The target was YcdL, an isochorismatase family protein from Pseudomonadota. Its site comprised several β-strands and the helices and loops around them.

Target sequence: MLAKGSWDYQLVDELVPQPGDIVLPKPRYSGFFNTPLDSILRSRGIRHLVFTGIATNVCVESTLRDGFFLEYFGVVLEDATHQAGPKFAQKAALFNIETFFGWVSDVETFCDALSPTSFAHIA

The binder, an 88-residue miniprotein, paired two strands with those of the target and laid three helices alongside.

Starting sequence: MRSLFEMAQSNRLVIISLLIDPRGRGYVIIGQPSPDNPGLEVRLRALRLALINLRILRRRAEDNGDDEEAKESSDEHIRHIERILRRR

Modelled complex:
Amino acid sequence: MLAKGSWDYQLVDELVPQPGDIVLPKPRYSGFFNTPLDSILRSRGIRHLVFTGIATNVCVESTLRDGFFLEYFGVVLEDATHQAGPKFAQKAALFNIETFFGWVSDVETFCDALSPTSFAHIA
Amino acid sequence: MRSLFEMAQSNRLVIISLLIDPRGRGYVIIGQPSPDNPGLEVRLRALRLALINLRILRRRAEDNGDDEEAKESSDEHIRHIERILRRR
């Protein structure tokens, strides 16, 4: 058990899933590979995915690209991701995503479109 | 082709978060925002998870002896998110 007050303990507390979240261990970089992710999303009628996490050029990109091949529509929130390695790897991954596999946005821009005004007053 | 606005208006979107725990094990988290305040929920979850993941990545970069550019990149990003969260 992690000691209370250590940075490891604080991070574990902040990782506590919210009610309704599903947490899947993944054996490889893509969140789709050998996990029930596709089954879960399809059973819920989900086609639109918002990507965050690490690493942009590894787990995030590979999962988004698998999603594209499986006919999902993926947007990555670039400032809620971070690359493994040097800064050019971030730019290269975002270029691939924006050009070929999905969409690139950021937390403020995307979430402003989700605002109560956007949802509360739409019929 | 769908626009970003059309995607943001979907009532069936989910947040897919790719993360590692402090022991290096990989996970995918599927989060569905509450219809009551989805913008705030997505914003807070995305920023908090990003900060947690960055701190783990930064720690692992130090342990693995990664070069200073990679470590400074993550440090810059951590400071950026910390400033945003303090304003909220």

All structures and outcomes here were computed, so statements about binding describe predicted interface quality, untested by experiment.

The first variant was S10N/R43Q. S10, in helix 1, had hydrogen-bonded to target H48, while R43, in helix 2, lay against target V107 and C111 and formed a salt bridge with D112. The predicted interaction was undisturbed by the pair. Q43 kept the packing, but both polar links went, suggesting that they contributed little.

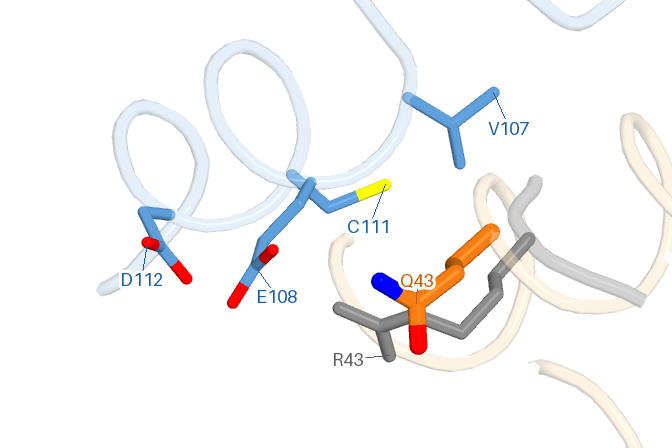
R43Q beside target V107, C111 and D112, with the old side chain gray, the new one orange and target residues blue. The close-ups each come from a single predicted structure, whose polar contacts are dashed; the text goes by what most predictions agree on, which may be fewer bonds.

I15Y/I30S changed both strands. I15 had grazed target V50 and T52, and I30 sat against target I22, L37 and I40. If tested, this variant would be expected to fall behind the running best, still the starting design. Y15 hydrogen-bonded to target D21, while S30 kept only the backbone bond to I22. Lost hydrophobic packing was a plausible cause, though the tyrosine may have shared the blame.

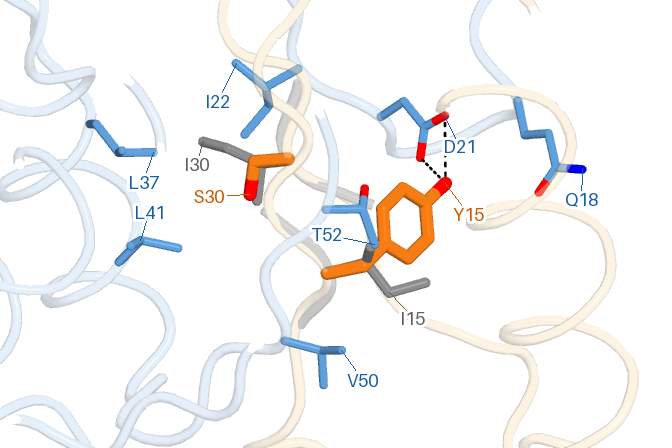
I30S and I15Y among target D21, I22, L37, V50 and T52.

R2M replaced an arginine that hydrogen-bonded to target H48 and touched F73. Given this mutation, the model expected unaltered binding. Methionine still touched H48, and the hydrogen bond appeared dispensable.

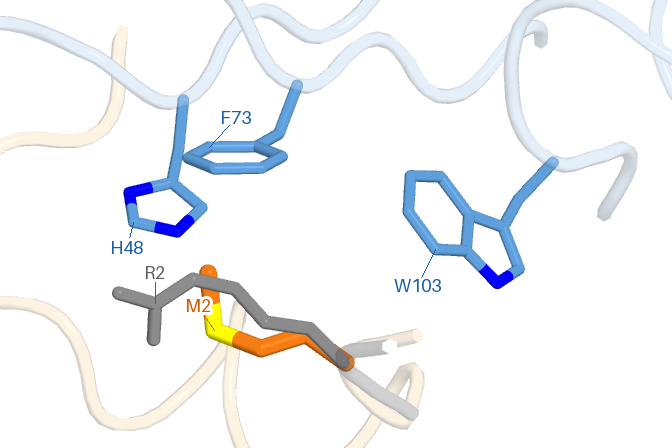
R2M near target H48, F73 and W103.

A50F enlarged a helix 2 residue that had touched only target A80. Introducing it raised predicted binding, and it became the running best. The ring reached target G53, I54, A80, T81 and H82, probably filling space between two loops, although the contacts alone did not establish that as the cause.

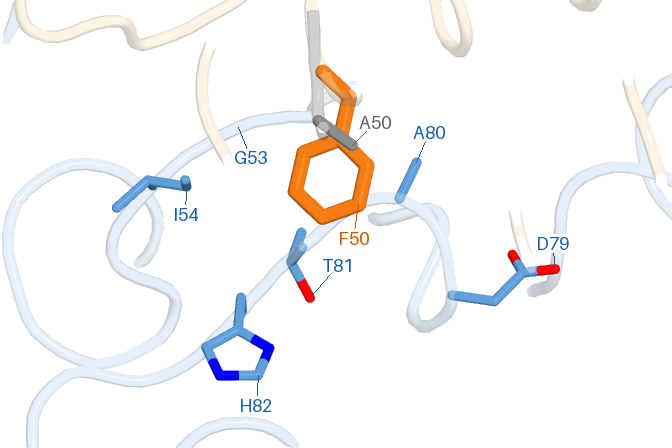
A50F with target G53, I54, A80, T81 and H82.

On that background came L13Y/I29W. L13, in the loop before strand 1, had touched target V50, and I29, in strand 2, target D21 and V23. The pair reinforced the modelled interaction and was carried forward. Y13 lay against target H48, F110 and L114, while W29 touched only D21. An aromatic ring spanning a target strand and helix may have helped, but neither mutation was tried alone.

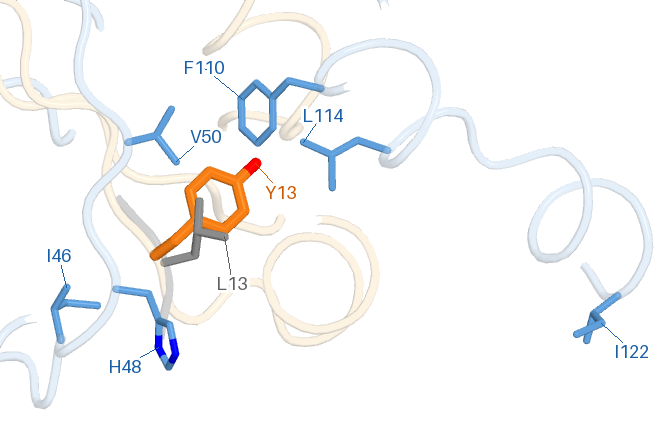
L13Y among target H48, V50, F110 and L114.

In L4G/I84R, the helix 1 leucine had rested on target F110, and the helix 3 isoleucine on target V107 and E108. This variant was predicted to trail the running best. G4 scarcely reached the target, and R84 formed a salt bridge with target D79. Presumably that could not repay the lost nonpolar contacts; glycine may also have loosened the helix.

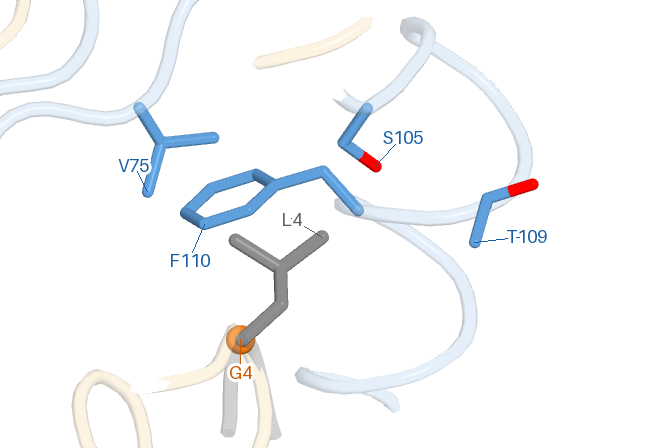
L4G near target V75, S105, T109 and F110.

R43L/S74L followed. R43 by then lay against target F110, C111 and L114, while S74, in helix 3, just brushed target H82. Given both leucines, the model expected improved binding, and this became the running best. L43 kept the same neighbours, and L74 settled against H82. Leucine plausibly suited the nonpolar patch better than a charged arginine, though either mutation could have supplied the gain.

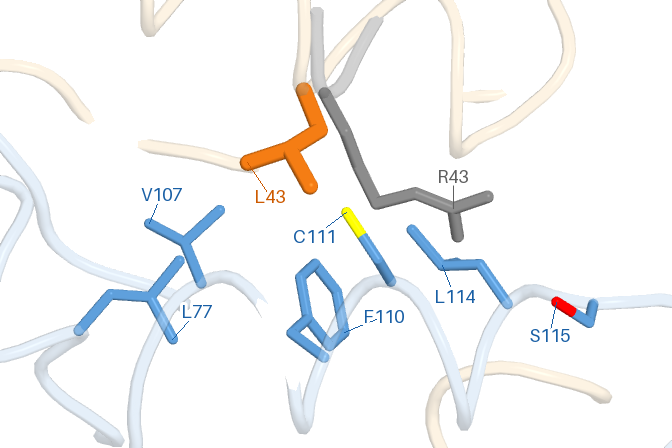
R43L against target F110, C111 and L114.

R45L replaced a helix 2 arginine that had a salt bridge to target D21, a hydrogen bond to the V16 backbone and contact with Q18. Introducing it left predicted binding intact. Only the Q18 contact survived, so the polar links may barely have repaid the cost of shedding water.

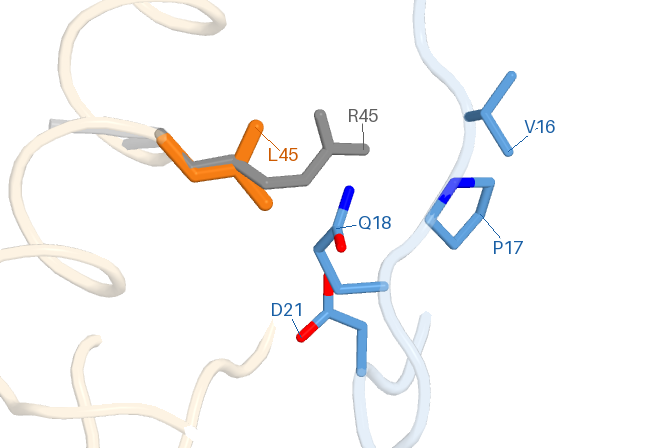
R45L beside target V16, Q18 and D21.

In F5E/P22E, the helix 1 phenylalanine had touched target A113 and F119, while the loop proline had no lasting partner. The computed interaction was undisturbed. E5 retained A113, and E22 met target W7 and D8, close to the latter's like charge. Small gains and losses may have cancelled.

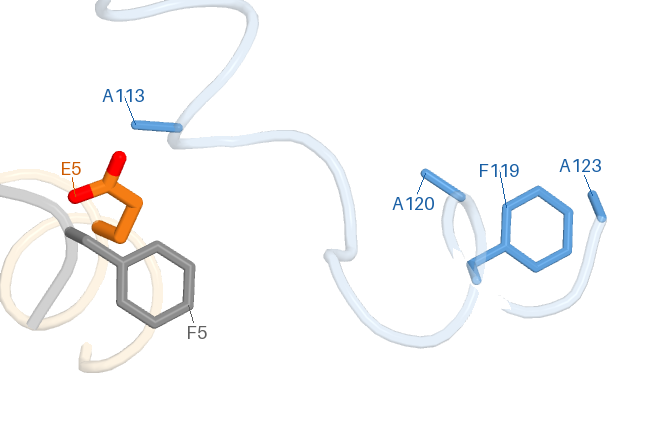
F5E near target A113 and F119.

Y13F/R23D took the hydroxyl from a ring lying on target H48 and F110, and reversed a loop charge that made no steady contact. The variant was predicted to come out level with the running best. F13 kept both neighbours and added target L114, while D23 stayed free. The hydroxyl therefore seemed unnecessary.

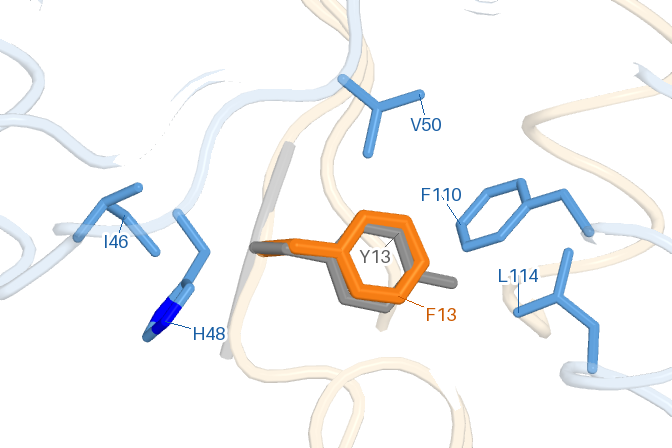
Y13F among target H48, F110 and L114.

R2N changed an arginine that now only skimmed target A123. Given asparagine, the model expected much the same binding. N2 had no persistent contact, consistent with a peripheral position.

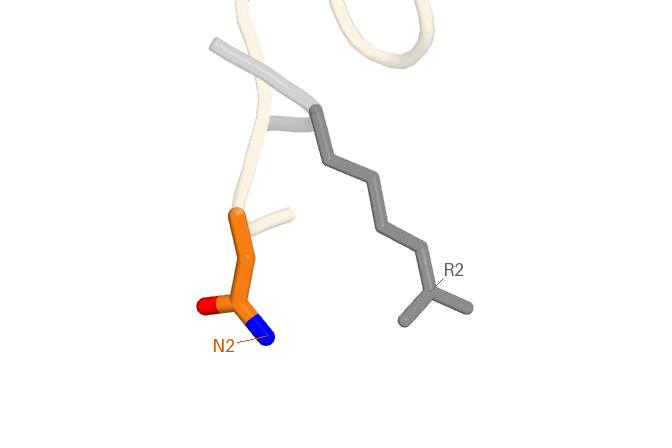
R2N, with the old binder laid onto the new pose and no target residue close enough to draw.

L18V/L49H shortened a strand 1 leucine nestled among target K26, F51, C59, V60 and T63, and replaced a helix 2 leucine that grazed target E14. Introducing both left modelled binding intact. V18 lost F51 and T63 but kept its backbone bonds to target T52 and I54, and H49 touched target L15. With the pairing preserved, a smaller hydrophobe apparently sufficed.

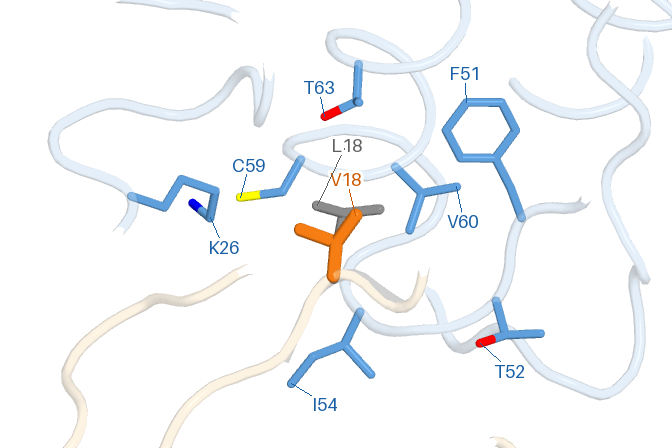
L18V among target K26, F51, C59, V60 and T63.

F5S/W29Y altered the ring resting on target A113 and F119 and the tryptophan that touched and hydrogen-bonded to target D21. The predicted interaction held steady. Y29 reproduced both contacts with D21, while S5 hardly reached A113, again suggesting that position 5 needed no ring.

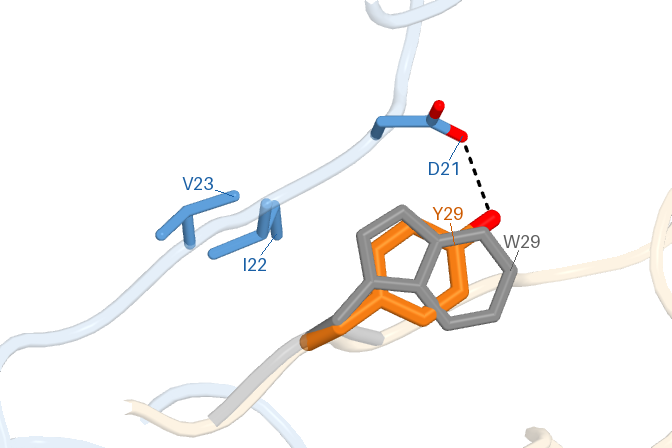
W29Y beside target D21, I22 and V23.

S73K lengthened a helix 3 residue in glancing contact with target H82 and K87. If tested, it would be expected to match the running best. The lysine found no stable partner and probably remained in solvent.

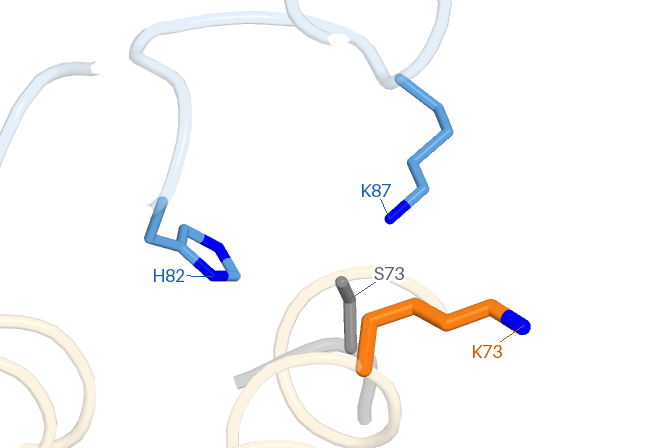
S73K near target H82 and K87.

G26K/S73V changed the same serine along with a strand 2 glycine whose backbone paired with target K26. Given these mutations, the model expected unaltered binding. The new lysine kept that bond and leaned on the same residue, while V73 touched target K87. Both added contacts seemed to count for little.

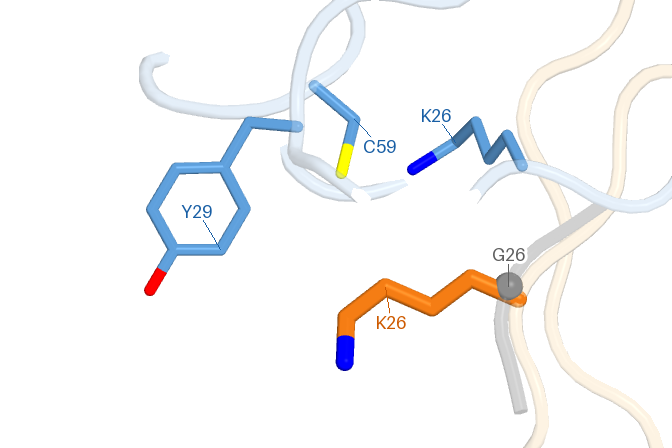
G26K beside target K26, Y29 and C59.

F5E/H77Q again removed the ring from target A113 and F119, and replaced a helix 3 histidine hydrogen-bonded to target H82 and the D79 backbone. Introducing the pair preserved predicted binding. E5 only brushed A113, while Q77 kept both bonds and added one to the target T81 backbone. Its amide evidently could stand in for histidine.

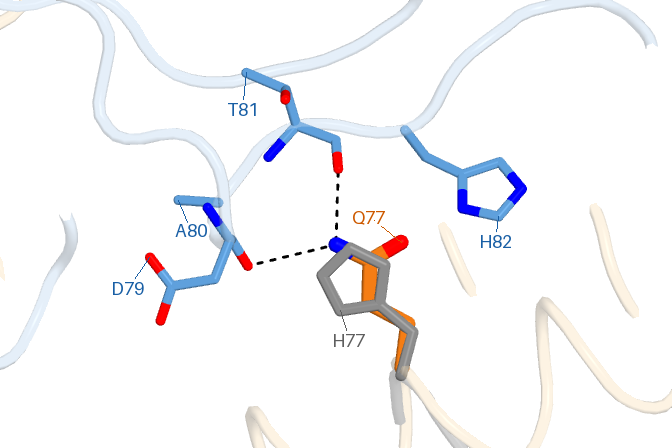
H77Q with target D79, T81 and H82.

F50V/I52R changed the ring lying between the target's G53–I54 and A80–H82 segments, and a helix 2 isoleucine touching target E14. The modelled interaction was essentially undisturbed. V50 made only glancing contacts, and R52 barely reached target L15. Given the earlier gain from A50F, the contacts did not readily explain this, although new links from binder I16 and S17 to target T52 may have compensated.

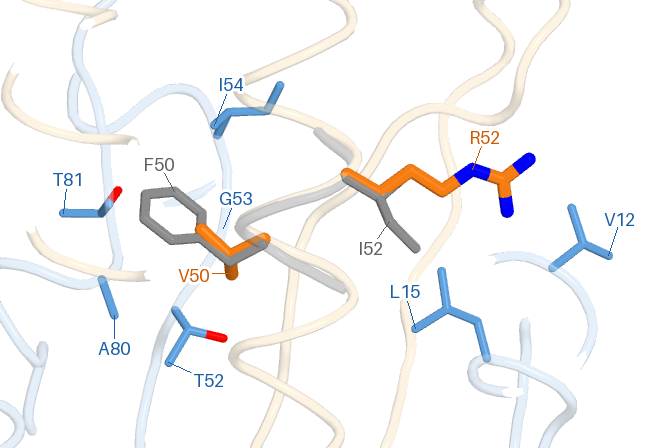
F50V and I52R near target L15, T52, G53 and A80.

The best design overall carried L13Y/I29W/R43L/A50F/S74L. It ranked far above the start, with a confidently predicted interface.

Final sequence: MRSLFEMAQSNRYVIISLLIDPRGRGYVWIGQPSPDNPGLEVLLRALRLFLINLRILRRRAEDNGDDEEAKESLDEHIRHIERILRRR

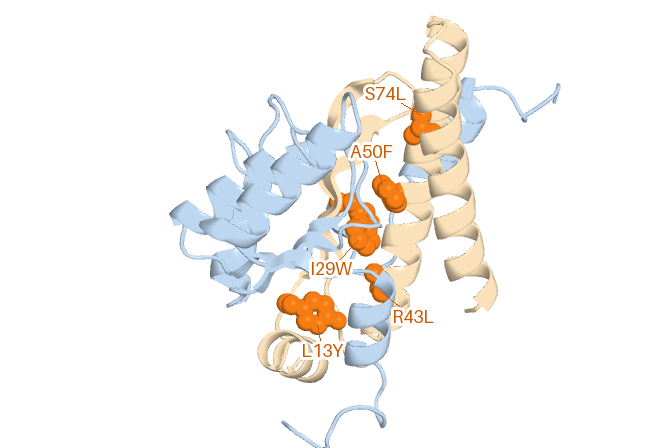
The final complex, with the target pale blue, the binder pale orange and side chains that differ from the start as orange spheres.

The predictions favored a binder built on backbone pairing, with positions 14, 16 and 18 running along target H48–I54, and 26, 28 and 30 along target I22–K26. Hydrophobic side chains at 14, 16, 18, 28 and 30 accompanied that pairing, and valine was tolerated at 18.

Around the strands, they favored an aromatic at 13 against target H48 and F110, together with a hydrogen-bonding aromatic at 29 beside target D21. Leucines at 43 and 74, facing the target's F110–L114 patch and H82 respectively, were likewise favored as a pair. Phenylalanine at 50 outranked alanine in the only gain traced to one mutation, though valine held level alongside I52R. At 77, either histidine or glutamine could bond to the target's D79–H82 loop.

Positions 2, 5, 45 and 73 were permissive, and individual salt bridges seemed to matter little. What the predictions disfavored were variants that traded packed hydrophobes at 30, or at 4 and 84, for tiny or polar residues, bearing in mind that these changes came in pairs and that tyrosine at 15 also remained suspect.